Nanobody recognition of a MaoC family dehydratase

The target was a MaoC family dehydratase from Lichenihabitans, possibly a single domain of the protein. The site lay along a strand near its N-terminus, flanked by helices and a short loop. All structures and effects on binding described here are predictions, and they may be mistaken.

Target sequence: MFFEDVVVGETVQFGSHLFTAEEIVAFASRYDPQSFHMDEEAARTGPFGRLAASGWHTAAIWMKLNVAARQAEEGSGPMQVGPSPGFKSLKWIVPVFAGDTLSFASCVTGKRVTSKPDWGLVFSHCTGHKADGTVAFSFEGCVLWRRRPAADLTVSDLRIPSGS

Starting nanobody: QVQLVESGGGLVQAGGSLRLSCGASGTTLSGNPMGWYRQASGKQRELVASILPGSLINYADSVKGRFTISRDNAKNTVYLQMNSLKPEDTAVYYCKAQIEEGSLYKSYWGQGTQVTVSS

Predicted structure:
């Protein structure tokens, strides 16, 4: 799937994940070792009142499922998705508690070619939501995507200067 | 094995109507995201209409008011009613479903059906 195949306006559901207490504690003990992410007793008096996943945990699961879904949709060719130059507006909107299942999706909000002929940019509104539809996690994503190889053009005009 | 089959395409005069059908086998469509896409010759594929979770329906601006997507769960079929057809609606129309399989959604496409609108 090349940049030209990306459909603007398309919402893609790519997976769901049950956040178990054991998993929440395992992640937090390594990457966000705050007591309200690691211990149910401490969480009762913490800011959320219950054991909650680290926000970084929900972001990591979004990426894991996004990659897994793309690999599952991959035909015989290599993936054409490149690195992300960054993201905007990361929000942990409501807590994700032990026992919650989140469903993860992205909606393509735009795409544009770049000055590099091999690469385009794809912009997406990326989400995780609870079973009742409440959005718990969102960000504005951006990723480089390989463009379909040009037809065999013998390009002899290398005199056009590229600007920075 | 999941299969989607489009039907109902053909040649039609401008201002006419067609109804496309997408029948599914090997799965149920109820509750799963569905969409109609089209690709004109030499153009990129575009979204025409979709049914998302929570029964949220979306249309491309170019077809709003003319096309209607619907689902018949008893027949395991999704429809696209196309009214007031224009020559620019000429394309191959594809049905897509996202089917939940374990913890992931997997996409399935139909083979496409040709719609040709003559002026």

Residues are numbered sequentially along each chain, without an antibody scheme, and all edits were to the nanobody. Its CDR3 lay against the target strand from Glu10 to Ser16 and reached the helical Ala68 and Glu73. CDR1 and CDR2 met target Thr11 and Gln13, while the framework touched target Glu4, Val7, Glu10 and Lys111.

The first design carried E100Q and S103K in CDR3. Glu100 had grazed target Ser16, and Ser103 had formed a backbone-to-backbone hydrogen bond with it. The result was a better predicted binder and became the working design. Gln100 hydrogen-bonded to Ser16, and Lys103 kept the backbone bond, which needs no particular side chain. Binder Leu104 also reached target Ala69, and binder Tyr105 bonded to target Gln13, suggesting a better seated loop.

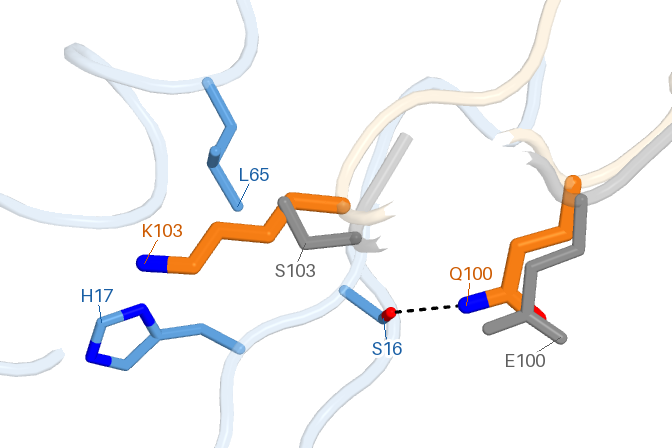
S103K and E100Q near target Ser16, His17 and Leu65, with old side chains gray, new ones orange and target residues blue. Dashes in these pictures mark polar contacts in a single prediction; the discussion ignores those that don't recur across predictions.

Next came Y105S and S107A. Tyr105 had lain across target Gln13, Phe14 and Gly15, hydrogen-bonding to Gln13 and the Phe14 backbone; Ser107 had only brushed target Glu73. The design was predicted to bind far worse, and no reliable pose emerged. Serine cannot cover a strand as an aromatic ring does, a plausible cause, though the edits were not separated.

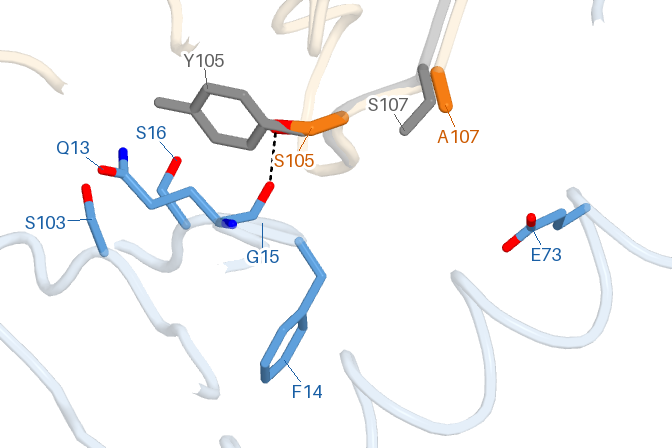
Y105S and S107A near target Gln13, Phe14, Gly15 and Glu73.

Q100E and S107R replaced the glutamine bonded to target Ser16 and the serine beside target Glu73. This design was expected to be a much weaker binder. Its placement was uncertain, leaving no contacts to explain the loss.

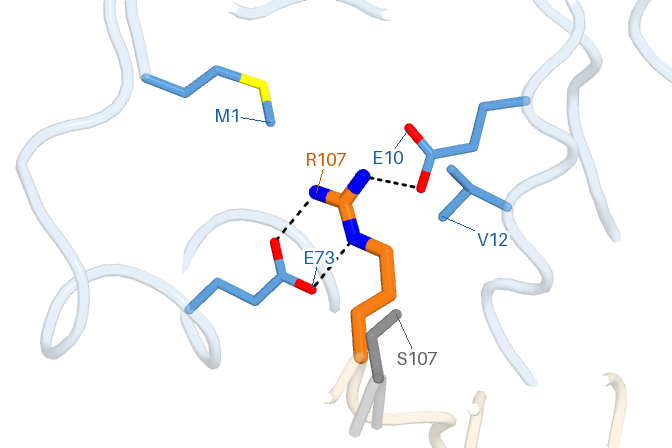
S107R near target Glu10, Val12 and Glu73.

L104F, Y105D and S107T altered the leucine resting on target Ala68 and Ala69, the tyrosine covering the strand, and the serine near target Glu73. Predicted binding fell sharply, with no dependable pose. A short, charged aspartate probably substituted poorly for the ring on this acid-flanked surface.

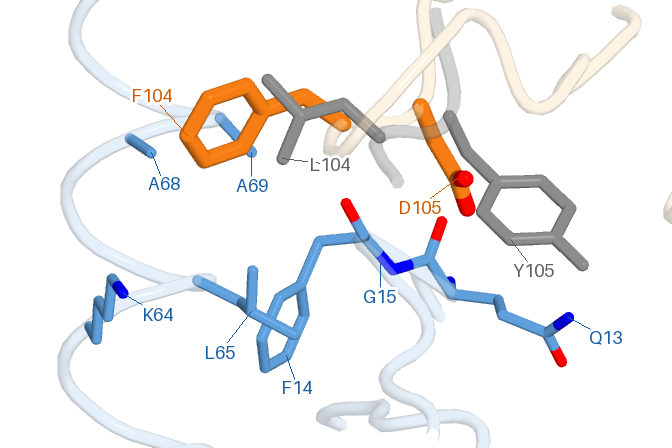
Y105D and L104F, laid onto the earlier pose, near target Gln13, Phe14, Ala68 and Ala69.

Q98T was paired with K103T. Gln98 had rested against target Val12 and Gln13 and bonded to the Gln13 backbone, while Lys103 held target Ser16 through its main chain. The pair gave a far poorer predicted binder that could not be placed reliably. Threonine may have been too short to reach the strand from position 98.

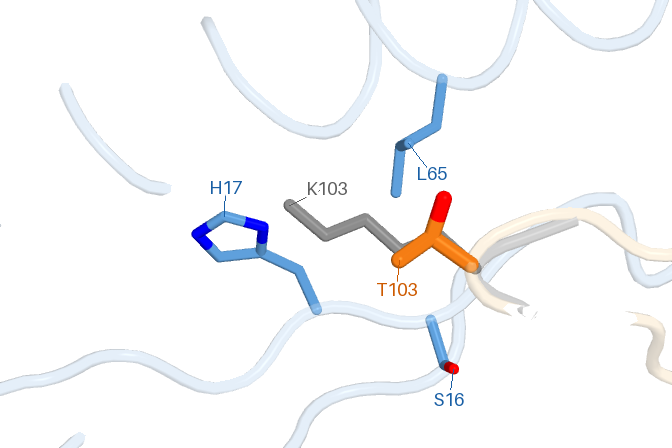
K103T, laid onto the earlier pose, near target Ser16, His17 and Leu65.

Another design combined P33Y, K103T and S107R. Pro33 in CDR1 had leaned on target Gln13, Lys103 had paired with target Ser16, and Ser107 had skimmed target Glu73. The modelled interaction got stronger, and this became the working design. Arg107 formed a salt bridge with Glu73 and hydrogen bonds to the target backbone at Gln13 and Ala69, plausibly by virtue of its reach. Thr103 kept the Ser16 bond, and Tyr33 made only glancing contact. Binder Gln98 exchanged packing on target Val12 for a bond to the Thr11 backbone, while the Leu104 contact with Ala69 and the Tyr105 bond to Gln13 lapsed. The tolerance of Thr103 cast further suspicion on Q98T.

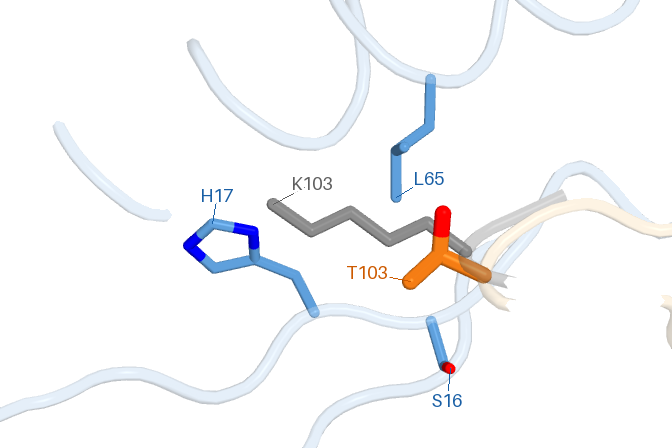
K103T near target Ser16, His17 and Leu65.

P53M, Q100M and L104Y followed. Pro53 in CDR2 had lightly touched target Gln13, Gln100 had bonded to target Ser16, and Leu104 had sat on target Ala68. The modelled interaction became much weaker. Met53 found no lasting partner, Met100 lay on target Gly15 without the hydrogen bond, and Tyr104 merely grazed target Phe14 and Gly15. Binder Tyr105 regained its Gln13 bond, but framework Gln44 lost its bond to target Lys111. Several small losses probably added up.

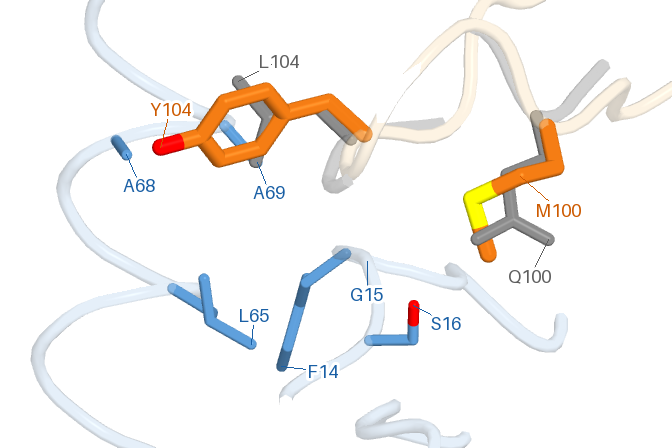
L104Y and Q100M near target Phe14, Gly15, Ser16 and Ala68.

Q98N and R107S shortened two side chains that had bonded to the target backbone: Gln98 at Thr11 and Gln13, and Arg107 at Gln13 and Ala69, alongside its Glu73 salt bridge. The design was predicted to bind much worse and had no settled pose. Ser107 had supported a pose earlier, so asparagine, an amide one carbon shorter than glutamine, may have lacked the necessary reach.

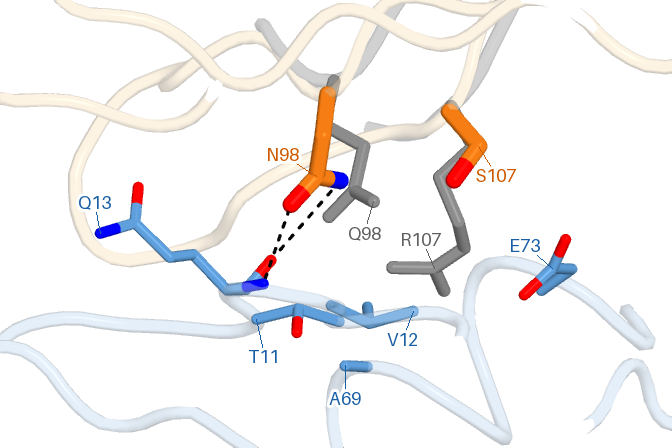
Q98N and R107S near target Thr11, Gln13, Ala69 and Glu73.

Y33W, K96M and Y105G changed a peripheral tyrosine, the lysine salt-bridged to target Glu10, and the ring over target Gln13 to Gly15. A far poorer predicted binder resulted, without a trustworthy pose. Losing either the charge pair or the ring could have been responsible.

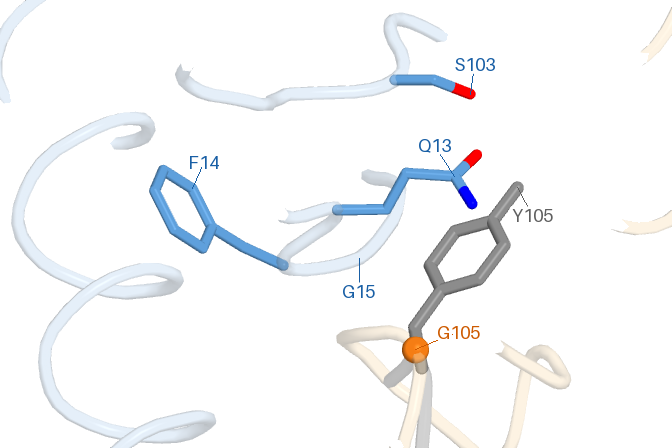
Y105G, laid onto the earlier pose, near target Gln13, Phe14 and Gly15.

L56K, Q100E and R107Y were then made together. Leu56 in CDR2 had no lasting contact, Gln100 bonded to target Ser16, and Arg107 linked target Gln13, Ala69 and Glu73. This design was expected to be a stronger binder and became the working design. Tyr107 packed against target Val12 and Glu73 and retained a bond to the Gln13 backbone. Glu100 still bonded to Ser16, Lys56 stayed clear of the target, and binder Gln98 and Tyr105 each gained a bond to Gln13. A ring with a polar tip may have suited this partly nonpolar spot, and the salt bridge appeared dispensable.

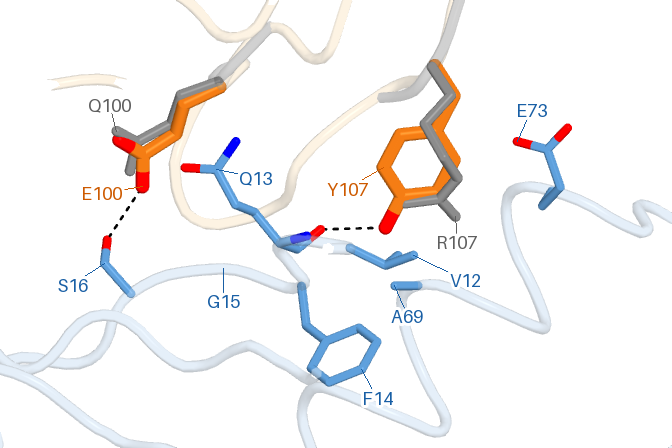
R107Y and Q100E near target Val12, Gln13, Ser16 and Glu73.

L52N, E100Q and K106W replaced a CDR2 leucine lying on target Thr11, the glutamate bonded to target Ser16, and a lysine with no regular partner. Predicted binding weakened. Asn52 scarcely reached Thr11, Gln100 kept the Ser16 bond, and Trp106 settled on target Ala72 while binder Leu104 left Ala68. The new packing apparently did not repay the two nonpolar contacts given up.

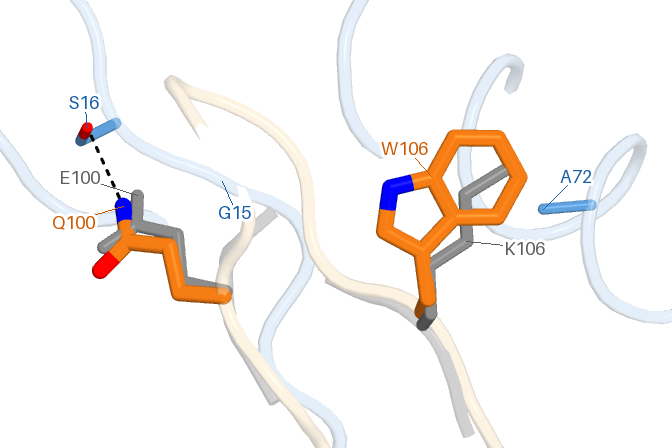
E100Q and K106W near target Gly15, Ser16 and Ala72.

P53L, Q98V and Y107M involved three residues that all touched target Gln13, Pro53 by packing and the others by hydrogen bonds. The design was expected to be a far weaker binder, and its pose was unresolved. Valine and methionine lack the amide and hydroxyl groups they replaced, which likely mattered along this polar strand.

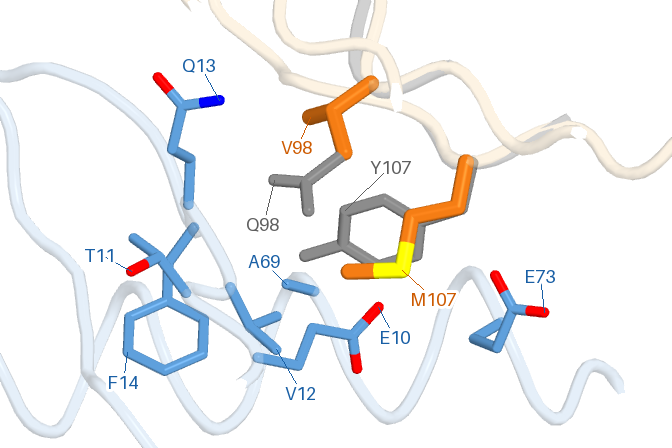
Y107M and Q98V, laid onto the earlier pose, near target Thr11, Val12, Gln13 and Glu73.

L104A and Y105T trimmed the side chains on target Ala68 and on the strand from Gln13 to Gly15. The outcome was a poorer predicted binder. Ala104 no longer reached Ala68, but Thr105 still packed on Gln13 and Phe14 and bonded to the Gly15 backbone, perhaps limiting the damage. Framework Arg45 gained contact with target Val7, whereas binder Glu100 lost its Ser16 bond and Gln98 one of its bonds to Gln13.

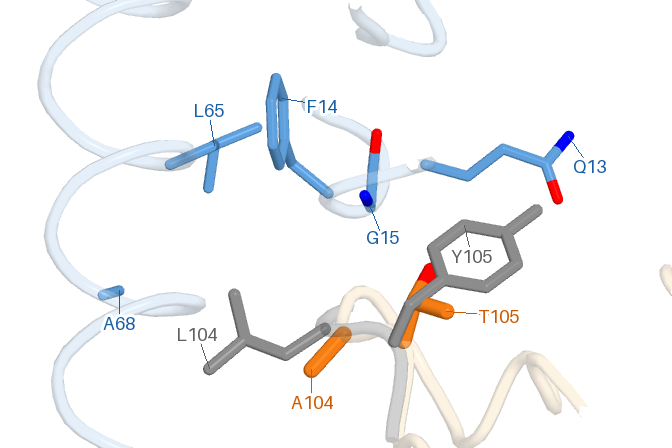
Y105T and L104A near target Gln13, Phe14, Gly15 and Ala68.

L104N, Y105H and Y107L exchanged the leucine on target Ala68 and both tyrosines bonded to target Gln13. Modelled binding was much weaker, with no convincing placement. Asparagine is a poor partner for an alanine methyl group, and neither histidine nor leucine offers tyrosine's distant hydroxyl, so all three may have contributed.

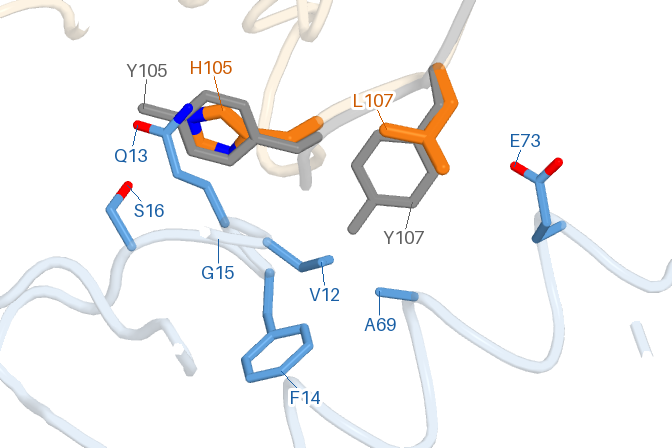
Y105H and Y107L, laid onto the earlier pose, near target Val12, Gln13, Phe14 and Glu73.

Y33F, P53A and Y105P changed the peripheral CDR1 tyrosine, the proline against target Gln13, and the tyrosine paired with the target Phe14 backbone. This design was predicted to bind far worse and lacked a reliable pose. Proline has no backbone NH and fits strands badly, so it may have disrupted that pairing.

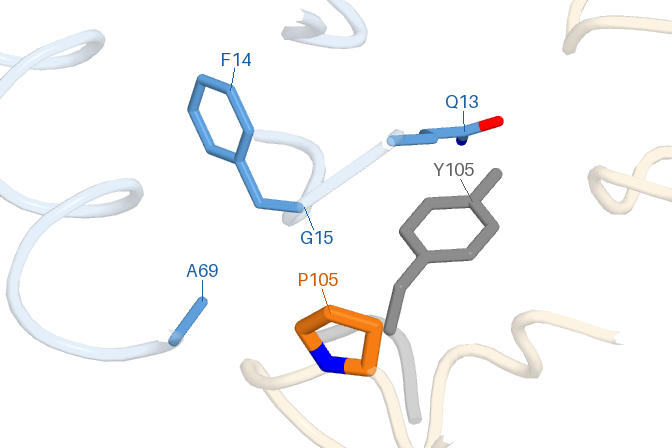
Y105P near target Gln13, Phe14 and Gly15.

P53F and Y107S enlarged the residue on target Gln13 and shrank the one spanning target Val12, Gln13 and Glu73. The modelled interaction got far weaker, and the nanobody shifted. Phe53 packed on target Gln13 and His129, and binder Leu52 also met Gln13, but Ser107 only brushed Glu73 and binder Tyr105 lost its Gln13 bond. Added bulk in CDR2 and lost support in CDR3 may both have displaced the binder.

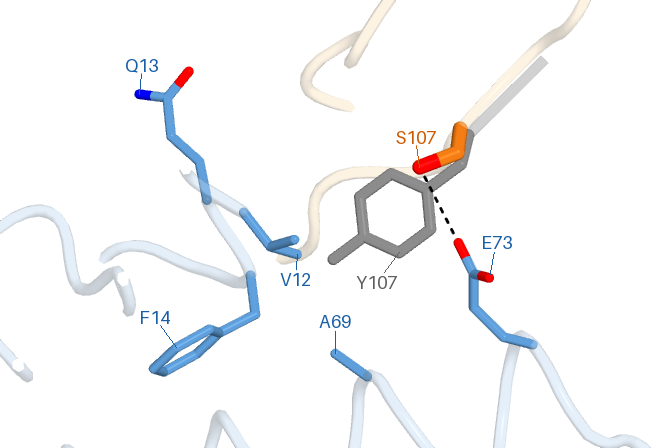
Y107S near target Val12, Gln13 and Glu73.

The best design overall was the one produced by L56K, Q100E and R107Y. It was a far better predicted binder than the start, with a confidently modelled interface, and its net edits were P33Y, L56K, S103T and S107Y.

Final nanobody: QVQLVESGGGLVQAGGSLRLSCGASGTTLSGNYMGWYRQASGKQRELVASILPGSKINYADSVKGRFTISRDNAKNTVYLQMNSLKPEDTAVYYCKAQIEEGTLYKYYWGQGTQVTVSS

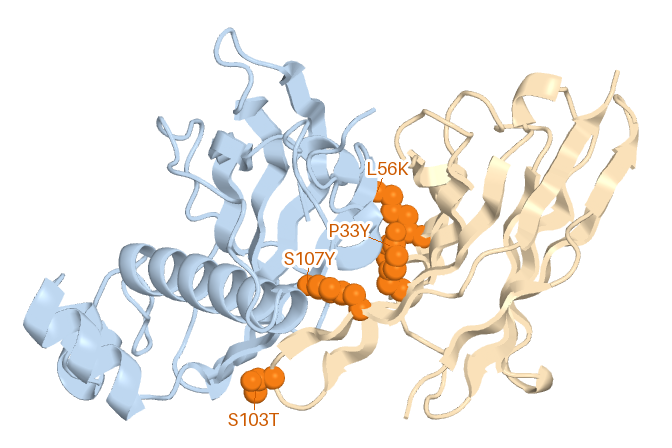
The final complex, with the target pale blue, the binder pale orange and side chains differing from the start as orange spheres.

Although edits were never tested singly, the predictions favored a binder that gripped the target strand around Gln13 with long, hydrogen-bonding side chains: glutamine at 98, tyrosine at 105, and tyrosine or, in one setting, arginine at 107. Around this core they favored nonpolar packing by binder Leu52, Pro53 and Leu104, with Lys96 and Tyr37 facing target Glu10 and Gln44 bonding to target Lys111. Binder position 100 accepted glutamate or glutamine against target Ser16, and position 103, acting through its backbone, accepted serine, lysine or threonine. They disfavored designs that shortened Gln98, replaced Tyr105, Leu104 or Pro53, or exchanged the long polar side chain at 107 for a small or purely nonpolar one.